Interviewer: A phenylalanine sits on a helix of our target, a bacterial DUF366 domain-containing protein, with arginines and a glutamine nearby. What suits a surface like that?

The target sequence is: MFTRFIDQKIDYDGSQLRPHFIYENFGLIGDAIIAFRGKASVLDHLVDLEDKKKEAFIYSEDMLHFIVEHFDLDLEKAVLRQRLLIAIIKETLEVFIDKPIVRMGDDLFIDDRKLSVSIATKSLVSTLIHTGINVKSDNAPVAAIGLKDLGLENRVEYLGRFIVQRYGMEMESINLAKAKVRGVF

The starting design, a minibinder of 68 residues, is: MKTERQKIIEELIEALEELTRSGEGFQDPEARAAAIAADGEAFEEAEEEFKRAFTFLFNAARYVKRQQ

Co-folded model of the target and the binder:
Amino acid sequence: MFTRFIDQKIDYDGSQLRPHFIYENFGLIGDAIIAFRGKASVLDHLVDLEDKKKEAFIYSEDMLHFIVEHFDLDLEKAVLRQRLLIAIIKETLEVFIDKPIVRMGDDLFIDDRKLSVSIATKSLVSTLIHTGINVKSDNAPVAAIGLKDLGLENRVEYLGRFIVQRYGMEMESINLAKAKVRGVF
Amino acid sequence: MKTERQKIIEELIEALEELTRSGEGFQDPEARAAAIAADGEAFEEAEEEFKRAFTFLFNAARYVKRQQ
């Protein structure tokens, strides 16, 4: 799969979580993960049915975003990949911070404050993941923590580059693992 | 004041940051296609060496961090 960090600021409103967004904007054909930095303001494009029912919204002034597209229609596999991405993020951040990071499903918490947002969904042709890591925690609708609060504001772009490469390597390793085994009787 | 372990972690992180930047070269579609066409075996070996170094440095940084 292809991996890329986008140096341009992109403000995320959820409309970017759609088939071929990565291809149309960045020319990557096939399975891909991108990372980028920008605001998050999601109201009209909420995908989580419970959030939509509660009229909940996502807001951050500064977020490290990941968008993943796999040309695979298995939503359960997309949810497993989403949780694998969250685990990769947790492992990465543990190198830099001393506070415990708690994963609960597809969410990350530090000191009972929410560090991340994430959703997995599908289109007619692909499965899609958005995962966001707060950089700034101010003005969030819930108790939040961000990379700035953790002393990592100057490493956001590095973390984005590292995490997309980790995810890409994990997907390649999974493909190799399934191709090099024999069946059992 | 930095401890010896903090200096080691910072050196490992700096090396990992440099290696992470060079990893983007394996993902550029045009450069990747040209390198594979020139010598696909050499490209595969170089990419595998990169992945081993990347994994080694990351695990080393995690190990040193956990010794606190």

Designer: We can judge by comparing each candidate with the reference, the best design so far. Every structure here, and every rise, fall or lack of change, is computed rather than measured.

Interviewer: What happens on changing the binder's lysine 51 to tryptophan, in helix 3?

Designer: Computed binding goes down. Lys51 lies against the target's Met169 and forms a salt bridge with Glu172. Tryptophan keeps Met169 and reaches Gln165, but it has no charge, and the added contact apparently does not repay the lost bridge.

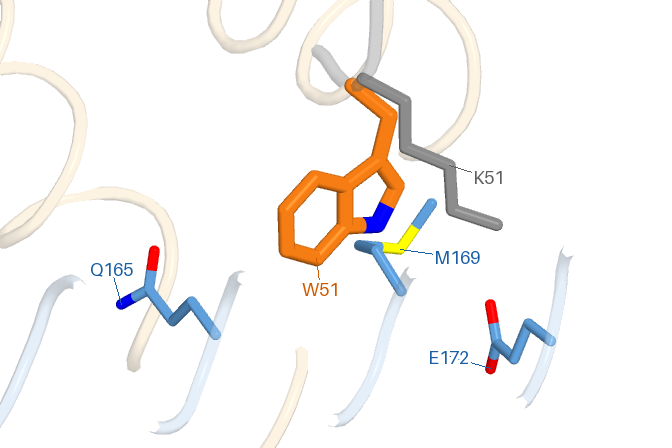
Lysine 51 to tryptophan, with the old side chain in gray, the new in orange, and target residues Gln165, Met169 and Glu172 in blue. Dashes in these pictures mark polar contacts in a single prediction; the description keeps to bonds found in a majority of the models.

Interviewer: How about isoleucine 13 to tryptophan in helix 1, with phenylalanine 58 to glutamine in helix 3?

Designer: That pair is predicted to diminish binding greatly. In the reference, Ile13 covers the target's Val95 and Phe96, while Phe58 nestles among Glu91, Thr92, Val95, Phe162 and Arg166. The candidate cannot be placed reliably on the target. Crowding at 13 and lost hydrophobic surface at 58 are both plausible, but their effects cannot be separated.

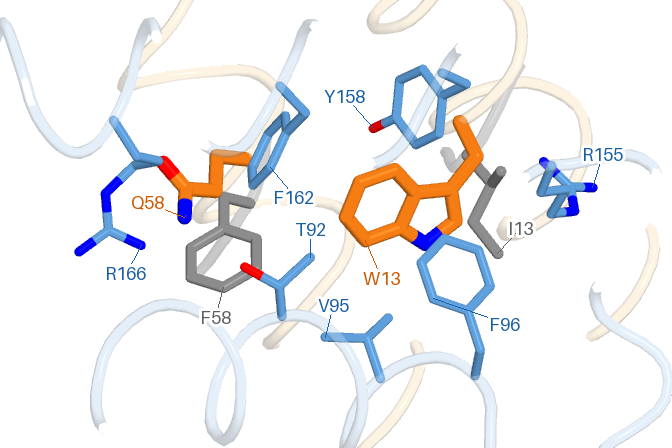
Isoleucine 13 to tryptophan and phenylalanine 58 to glutamine, with target residues including Val95, Phe96 and Phe162.

Interviewer: And glutamine 27 to isoleucine, at the end of helix 1?

Designer: Computed binding falls. Gln27 makes a hydrogen bond to the backbone of the target's Thr3. Isoleucine rests against Thr3 and Gln165, but its side chain cannot form that bond, which suggests that a polar group matters here.

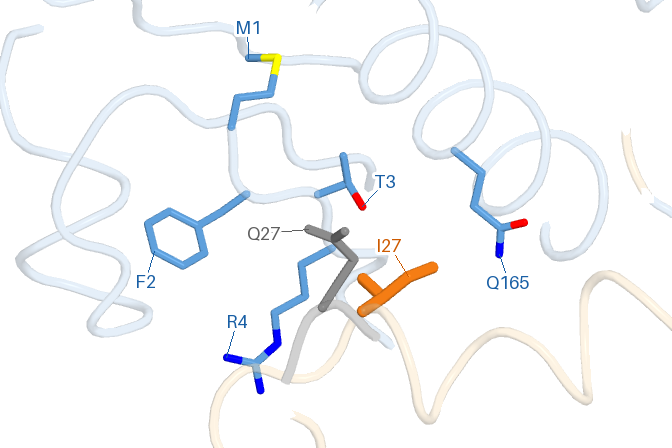
Glutamine 27 to isoleucine, near the target's Phe2, Thr3, Arg4 and Gln165.

Interviewer: What about glutamate 17 to proline in helix 1, plus proline 29 to leucine in helix 2?

Designer: Computed binding drops steeply. Glu17 normally pairs with the target's Arg155 and leans on Tyr158, and Pro29 fits against its Phe2 and Leu28. No trustworthy model of the new complex emerges. A proline inside helix 1 could distort it as well as removing the charge, though the leucine may share the blame.

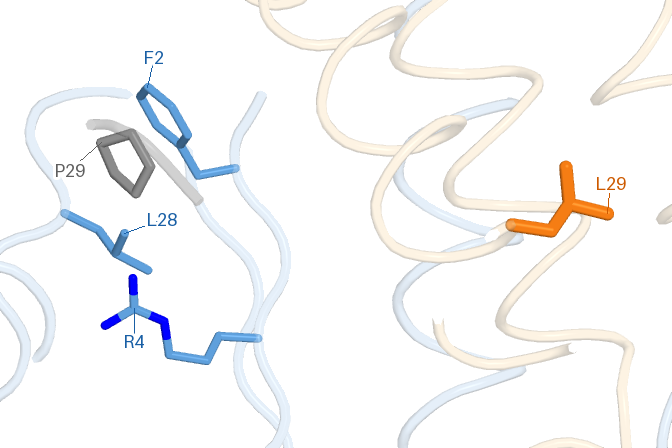
Proline 29 to leucine, overlaid on the reference's pose, with the target's Phe2, Arg4 and Leu28.

Interviewer: What does isoleucine 9 to leucine do, in helix 1?

Designer: It is predicted to boost binding. Ile9 has no consistent contact with the target, whereas leucine just grazes its Val95. So light a touch hardly explains the gain, and leucine's greater preference for helices may contribute. This candidate becomes the reference.

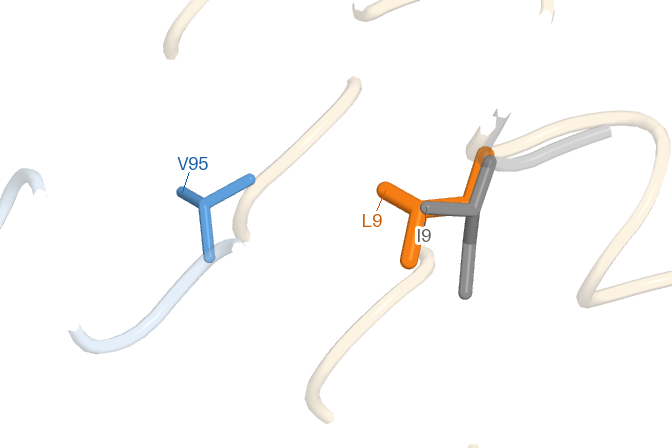
Isoleucine 9 to leucine, with the target's Val95.

Interviewer: Suppose we change proline 29 to methionine.

Designer: Computed binding goes down. Methionine meets the same target residues, Phe2 and Leu28, but contacts shift elsewhere. The binder's Asp28 loses its salt bridge to Arg4, its Thr20 loses a backbone hydrogen bond to Gln165, and its Arg62 approaches the like-charged Arg166, although Gln27 gains a backbone bond to Arg4. Proline's rigidity may help hold the binder in position.

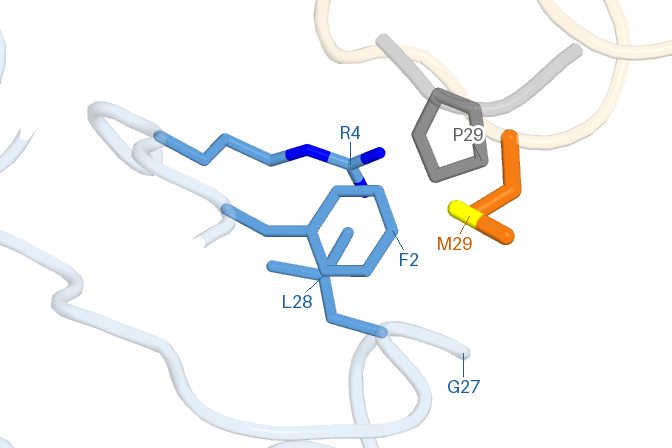
Proline 29 to methionine, beside the target's Phe2, Arg4, Gly27 and Leu28.

Interviewer: And glutamate 17 to glutamine with glycine 23 to serine, both in helix 1?

Designer: Together they diminish predicted binding. Gln17 stays against the target's Tyr158, but the salt bridge to Arg155 becomes a hydrogen bond. Ser23 bonds to the target's Gln165, which glycine only brushes, and Gln27 gains a bond to the Thr3 backbone. Meanwhile the binder's Thr20 loses its bond to Gln165, and its Glu24 stops resting on Arg161. The missing charge or the rearrangement could be responsible.

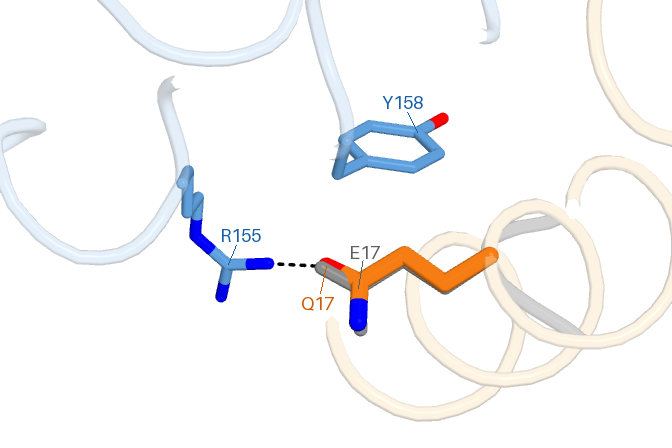
Glutamate 17 to glutamine, with the target's Arg155 and Tyr158.

Interviewer: How does isoleucine 13 to alanine fare?

Designer: Binding is predicted to go down. Isoleucine spans the target's Val95 and Phe96, while alanine reaches only Phe96. A methyl group is probably too small to cover this hydrophobic patch.

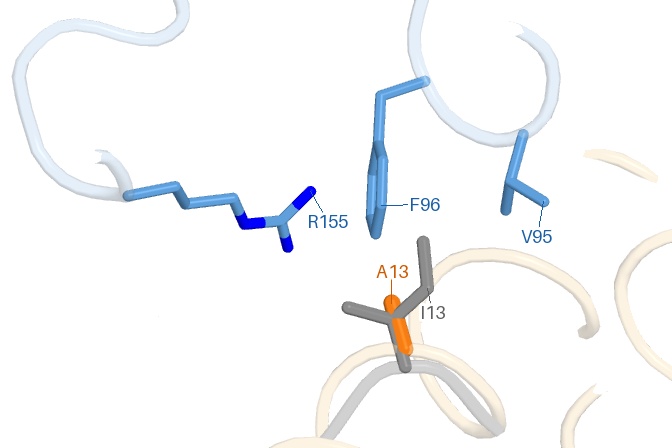
Isoleucine 13 to alanine, with the target's Val95, Phe96 and Arg155.

Interviewer: What about glutamate 47 to tyrosine, in helix 3?

Designer: Computed binding goes up, and Tyr47 is carried forward. Glu47 has no stable partner in the reference, and in the starting design it lies near the target's similarly negative Glu172. Tyrosine rests against Glu172 and hydrogen bonds to it, plausibly turning a repulsive spot into an attractive one. The binder's Gln27 also adds bonds to the backbones of Thr3 and Gln165.

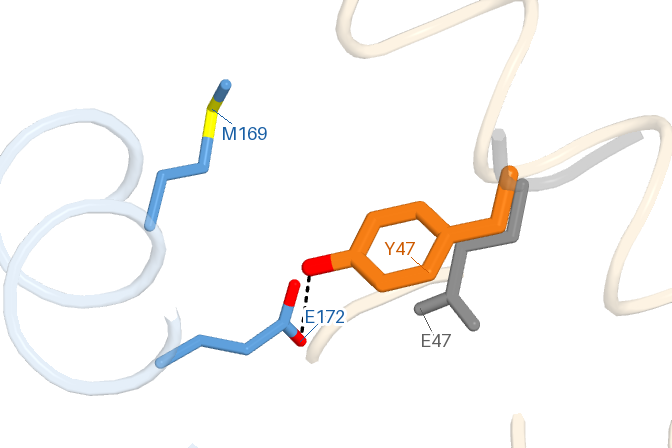
Glutamate 47 to tyrosine, beside the target's Met169 and Glu172.

Interviewer: Further along that helix, what comes of lysine 65 to isoleucine?

Designer: Computed binding goes down sharply. Lys65 lies across the target's Val95 and forms a salt bridge with Asp98. Isoleucine merely skims Glu94 and Val95, so it seems to lack both the reach and the polar tip this position needs.

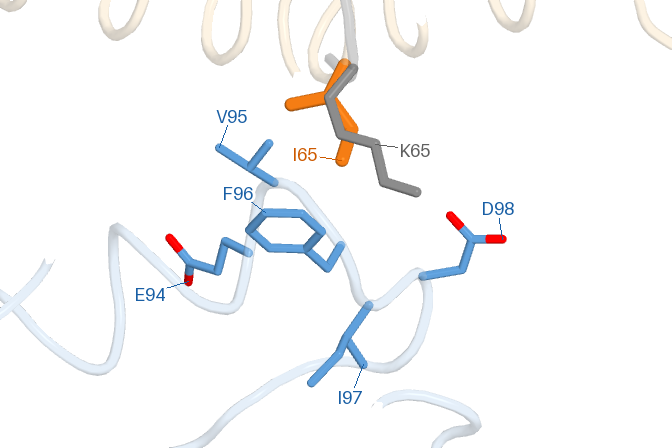
Lysine 65 to isoleucine, with the target's Glu94 through Asp98.

Interviewer: And phenylalanine 54 to glutamine with lysine 65 to histidine, both in helix 3?

Designer: The pair is predicted to boost binding, and both join the reference. Phe54 lies against the target's Phe162, Gln165, Arg166 and Met169. Glutamine keeps Phe162, gives up Met169, and hydrogen bonds to Gln165 and Arg166. His65 stays on Val95 and replaces the salt bridge with hydrogen bonds to Asp98 and the Glu94 backbone.

Elsewhere, the binder's Thr55 bonds to Arg166 and its Leu16 reaches Tyr158, while some packing against Arg161 and Arg166 is lost. Better polar matching is a likely reason, but this candidate alone cannot assign the credit.

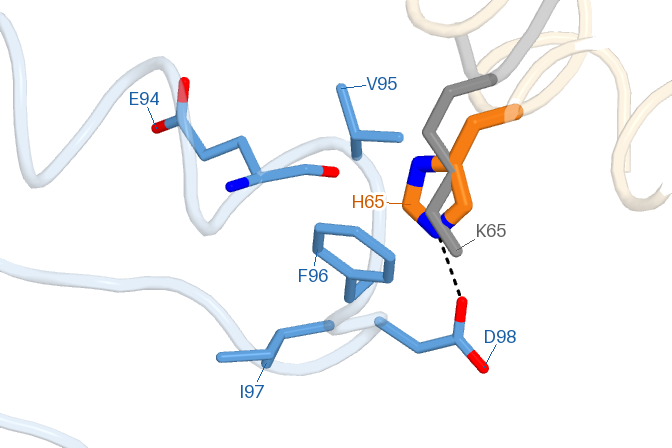
Lysine 65 to histidine, with the target's Glu94 through Asp98.

Interviewer: What does arginine 21 to isoleucine do, in helix 1?

Designer: It diminishes computed binding. Either side chain makes only glancing contact with the target's Arg161, so the contacts leave this result unexplained.

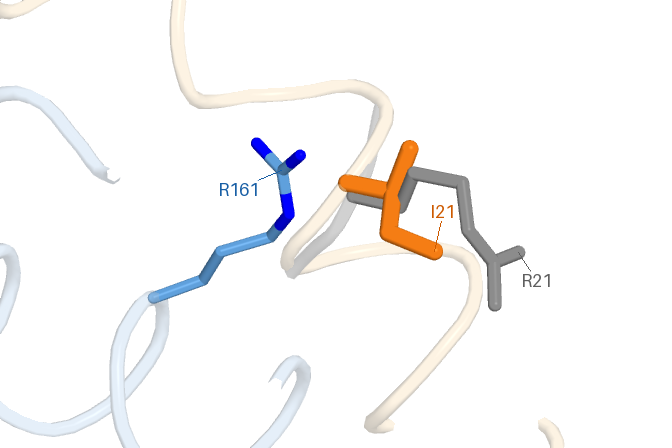
Arginine 21 to isoleucine, near the target's Arg161.

Interviewer: And alanine 53 to leucine, in helix 3?

Designer: Computed binding stays about level. Neither residue makes lasting contact with the target, which probably explains why the extra bulk matters little. The reference keeps alanine.

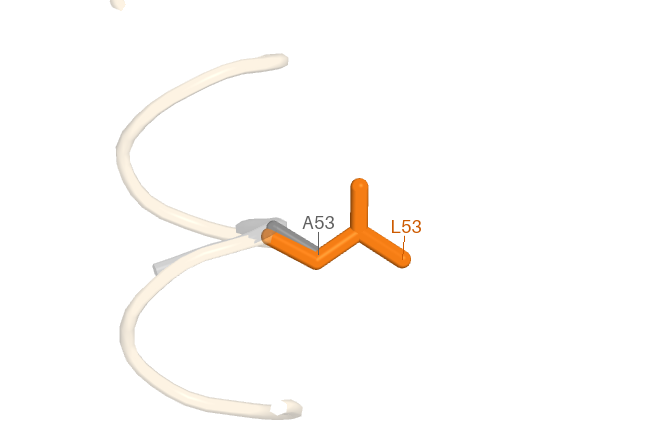
Alanine 53 to leucine, with no target residue near enough to be drawn.

Interviewer: What if we change glutamine 54 to phenylalanine again, keeping His65?

Designer: Predicted binding goes down. The ring regains the target's Met169, and the binder's Glu24 and Phe58 settle back against Arg161 and Arg166 respectively. But the glutamine's hydrogen bonds to Gln165 and Arg166 vanish, along with Thr55's bond and Leu16's contact with Tyr158. This isolates position 54: with His65 present, glutamine is favored, probably because it satisfies the polar groups around Phe162.

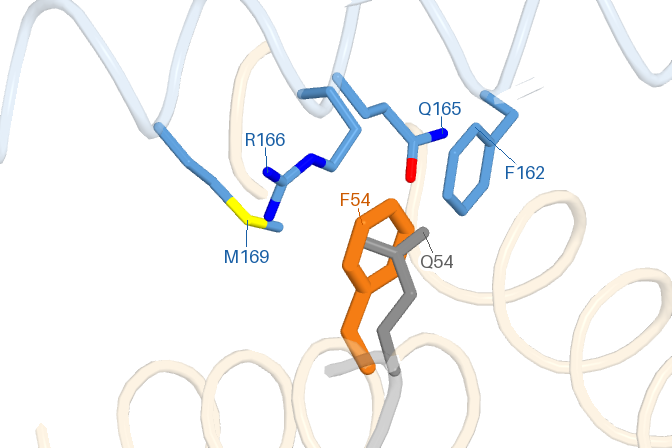
Glutamine 54 to phenylalanine, among the target's Phe162, Gln165, Arg166 and Met169.

Interviewer: How about phenylalanine 50 to tryptophan and arginine 62 to tryptophan, in the same helix?

Designer: Computed binding is essentially unchanged, so neither is kept. Position 50 retains the target's Met169 and adds Gln165. Position 62 retains Val95 and adds packing and a hydrogen bond with Glu94. The binder's Arg32 and Arg66 gain polar links to Glu172 and Ile97, while His65 reaches Phe96 but loses its bond to Glu94. Gains and costs may cancel, and a busier interface need not be a better one.

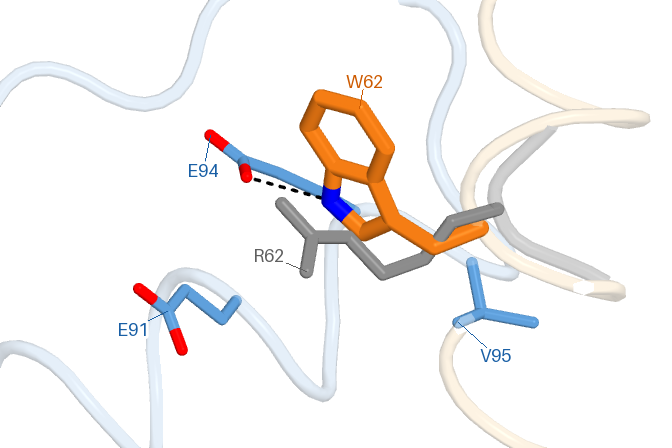
Arginine 62 to tryptophan, with the target's Glu91, Glu94 and Val95.

Interviewer: And glutamine 27 to tyrosine?

Designer: That change is predicted to diminish binding. In the reference, Gln27 hydrogen bonds to the target's Thr3, including a link between their backbones, and to the backbone of Gln165. Tyrosine still touches both residues but loses those bonds, though the binder's Glu24 regains packing against Arg161. As with isoleucine here, surface contact seems a poor substitute for hydrogen bonding.

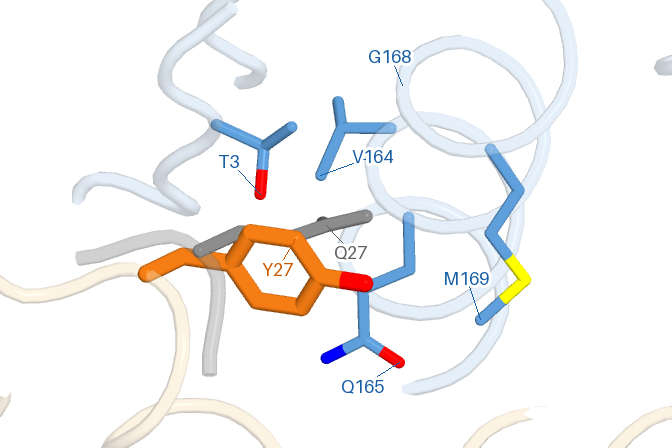
Glutamine 27 to tyrosine, with target residues including Thr3, Val164 and Gln165.

Interviewer: Which design comes out best overall?

Designer: The one combining isoleucine 9 to leucine, glutamate 47 to tyrosine, phenylalanine 54 to glutamine and lysine 65 to histidine. Its computed binding is far above the starting design's, and its interface is predicted with confidence.

Its sequence is: MKTERQKILEELIEALEELTRSGEGFQDPEARAAAIAADGEAFEEAYEEFKRAQTFLFNAARYVHRQQ

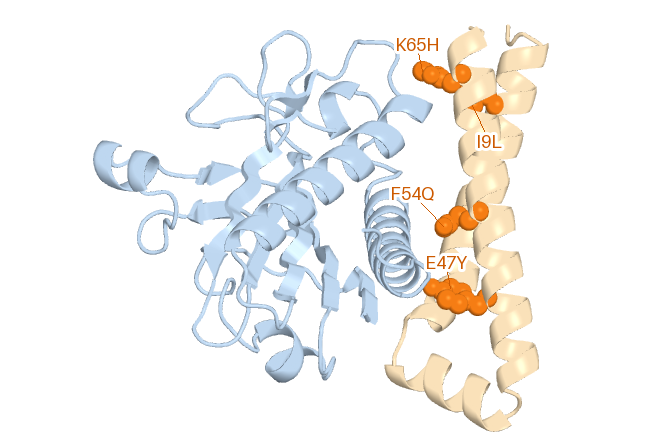
The whole final complex, with the target in pale blue, the binder in pale orange, and side chains that differ from the start as orange spheres.

Interviewer: So what does this target want from a binder?

Designer: The predictions favor a hydrophobic center, supplied by helices 1 and 3. The binder's Ile13 and Phe58 cover the region around the target's Val95, with leucine preferred nearby at 9, while Leu16 and Thr20 lie against its Tyr158 and Phe162. On helix 2, a compact proline at 29 suits the target's Phe2 and Leu28.

Around that center, they favor well-matched polar side chains: glutamate at 17 for the target's Arg155, glutamine at 27 for Thr3 and Gln165, tyrosine at 47 for Glu172, and glutamine at 54 for Gln165 and Arg166. Position 65 appears to need a polar group that reaches Asp98, as histidine or lysine does.

They argue against shrinking Ile13, swapping Arg21 for isoleucine, or putting largely hydrophobic side chains at 27, 51, 54 or 65. Proline within helix 1, great bulk at 13 and a polar residue at 58 also look risky, though that evidence comes only from paired changes.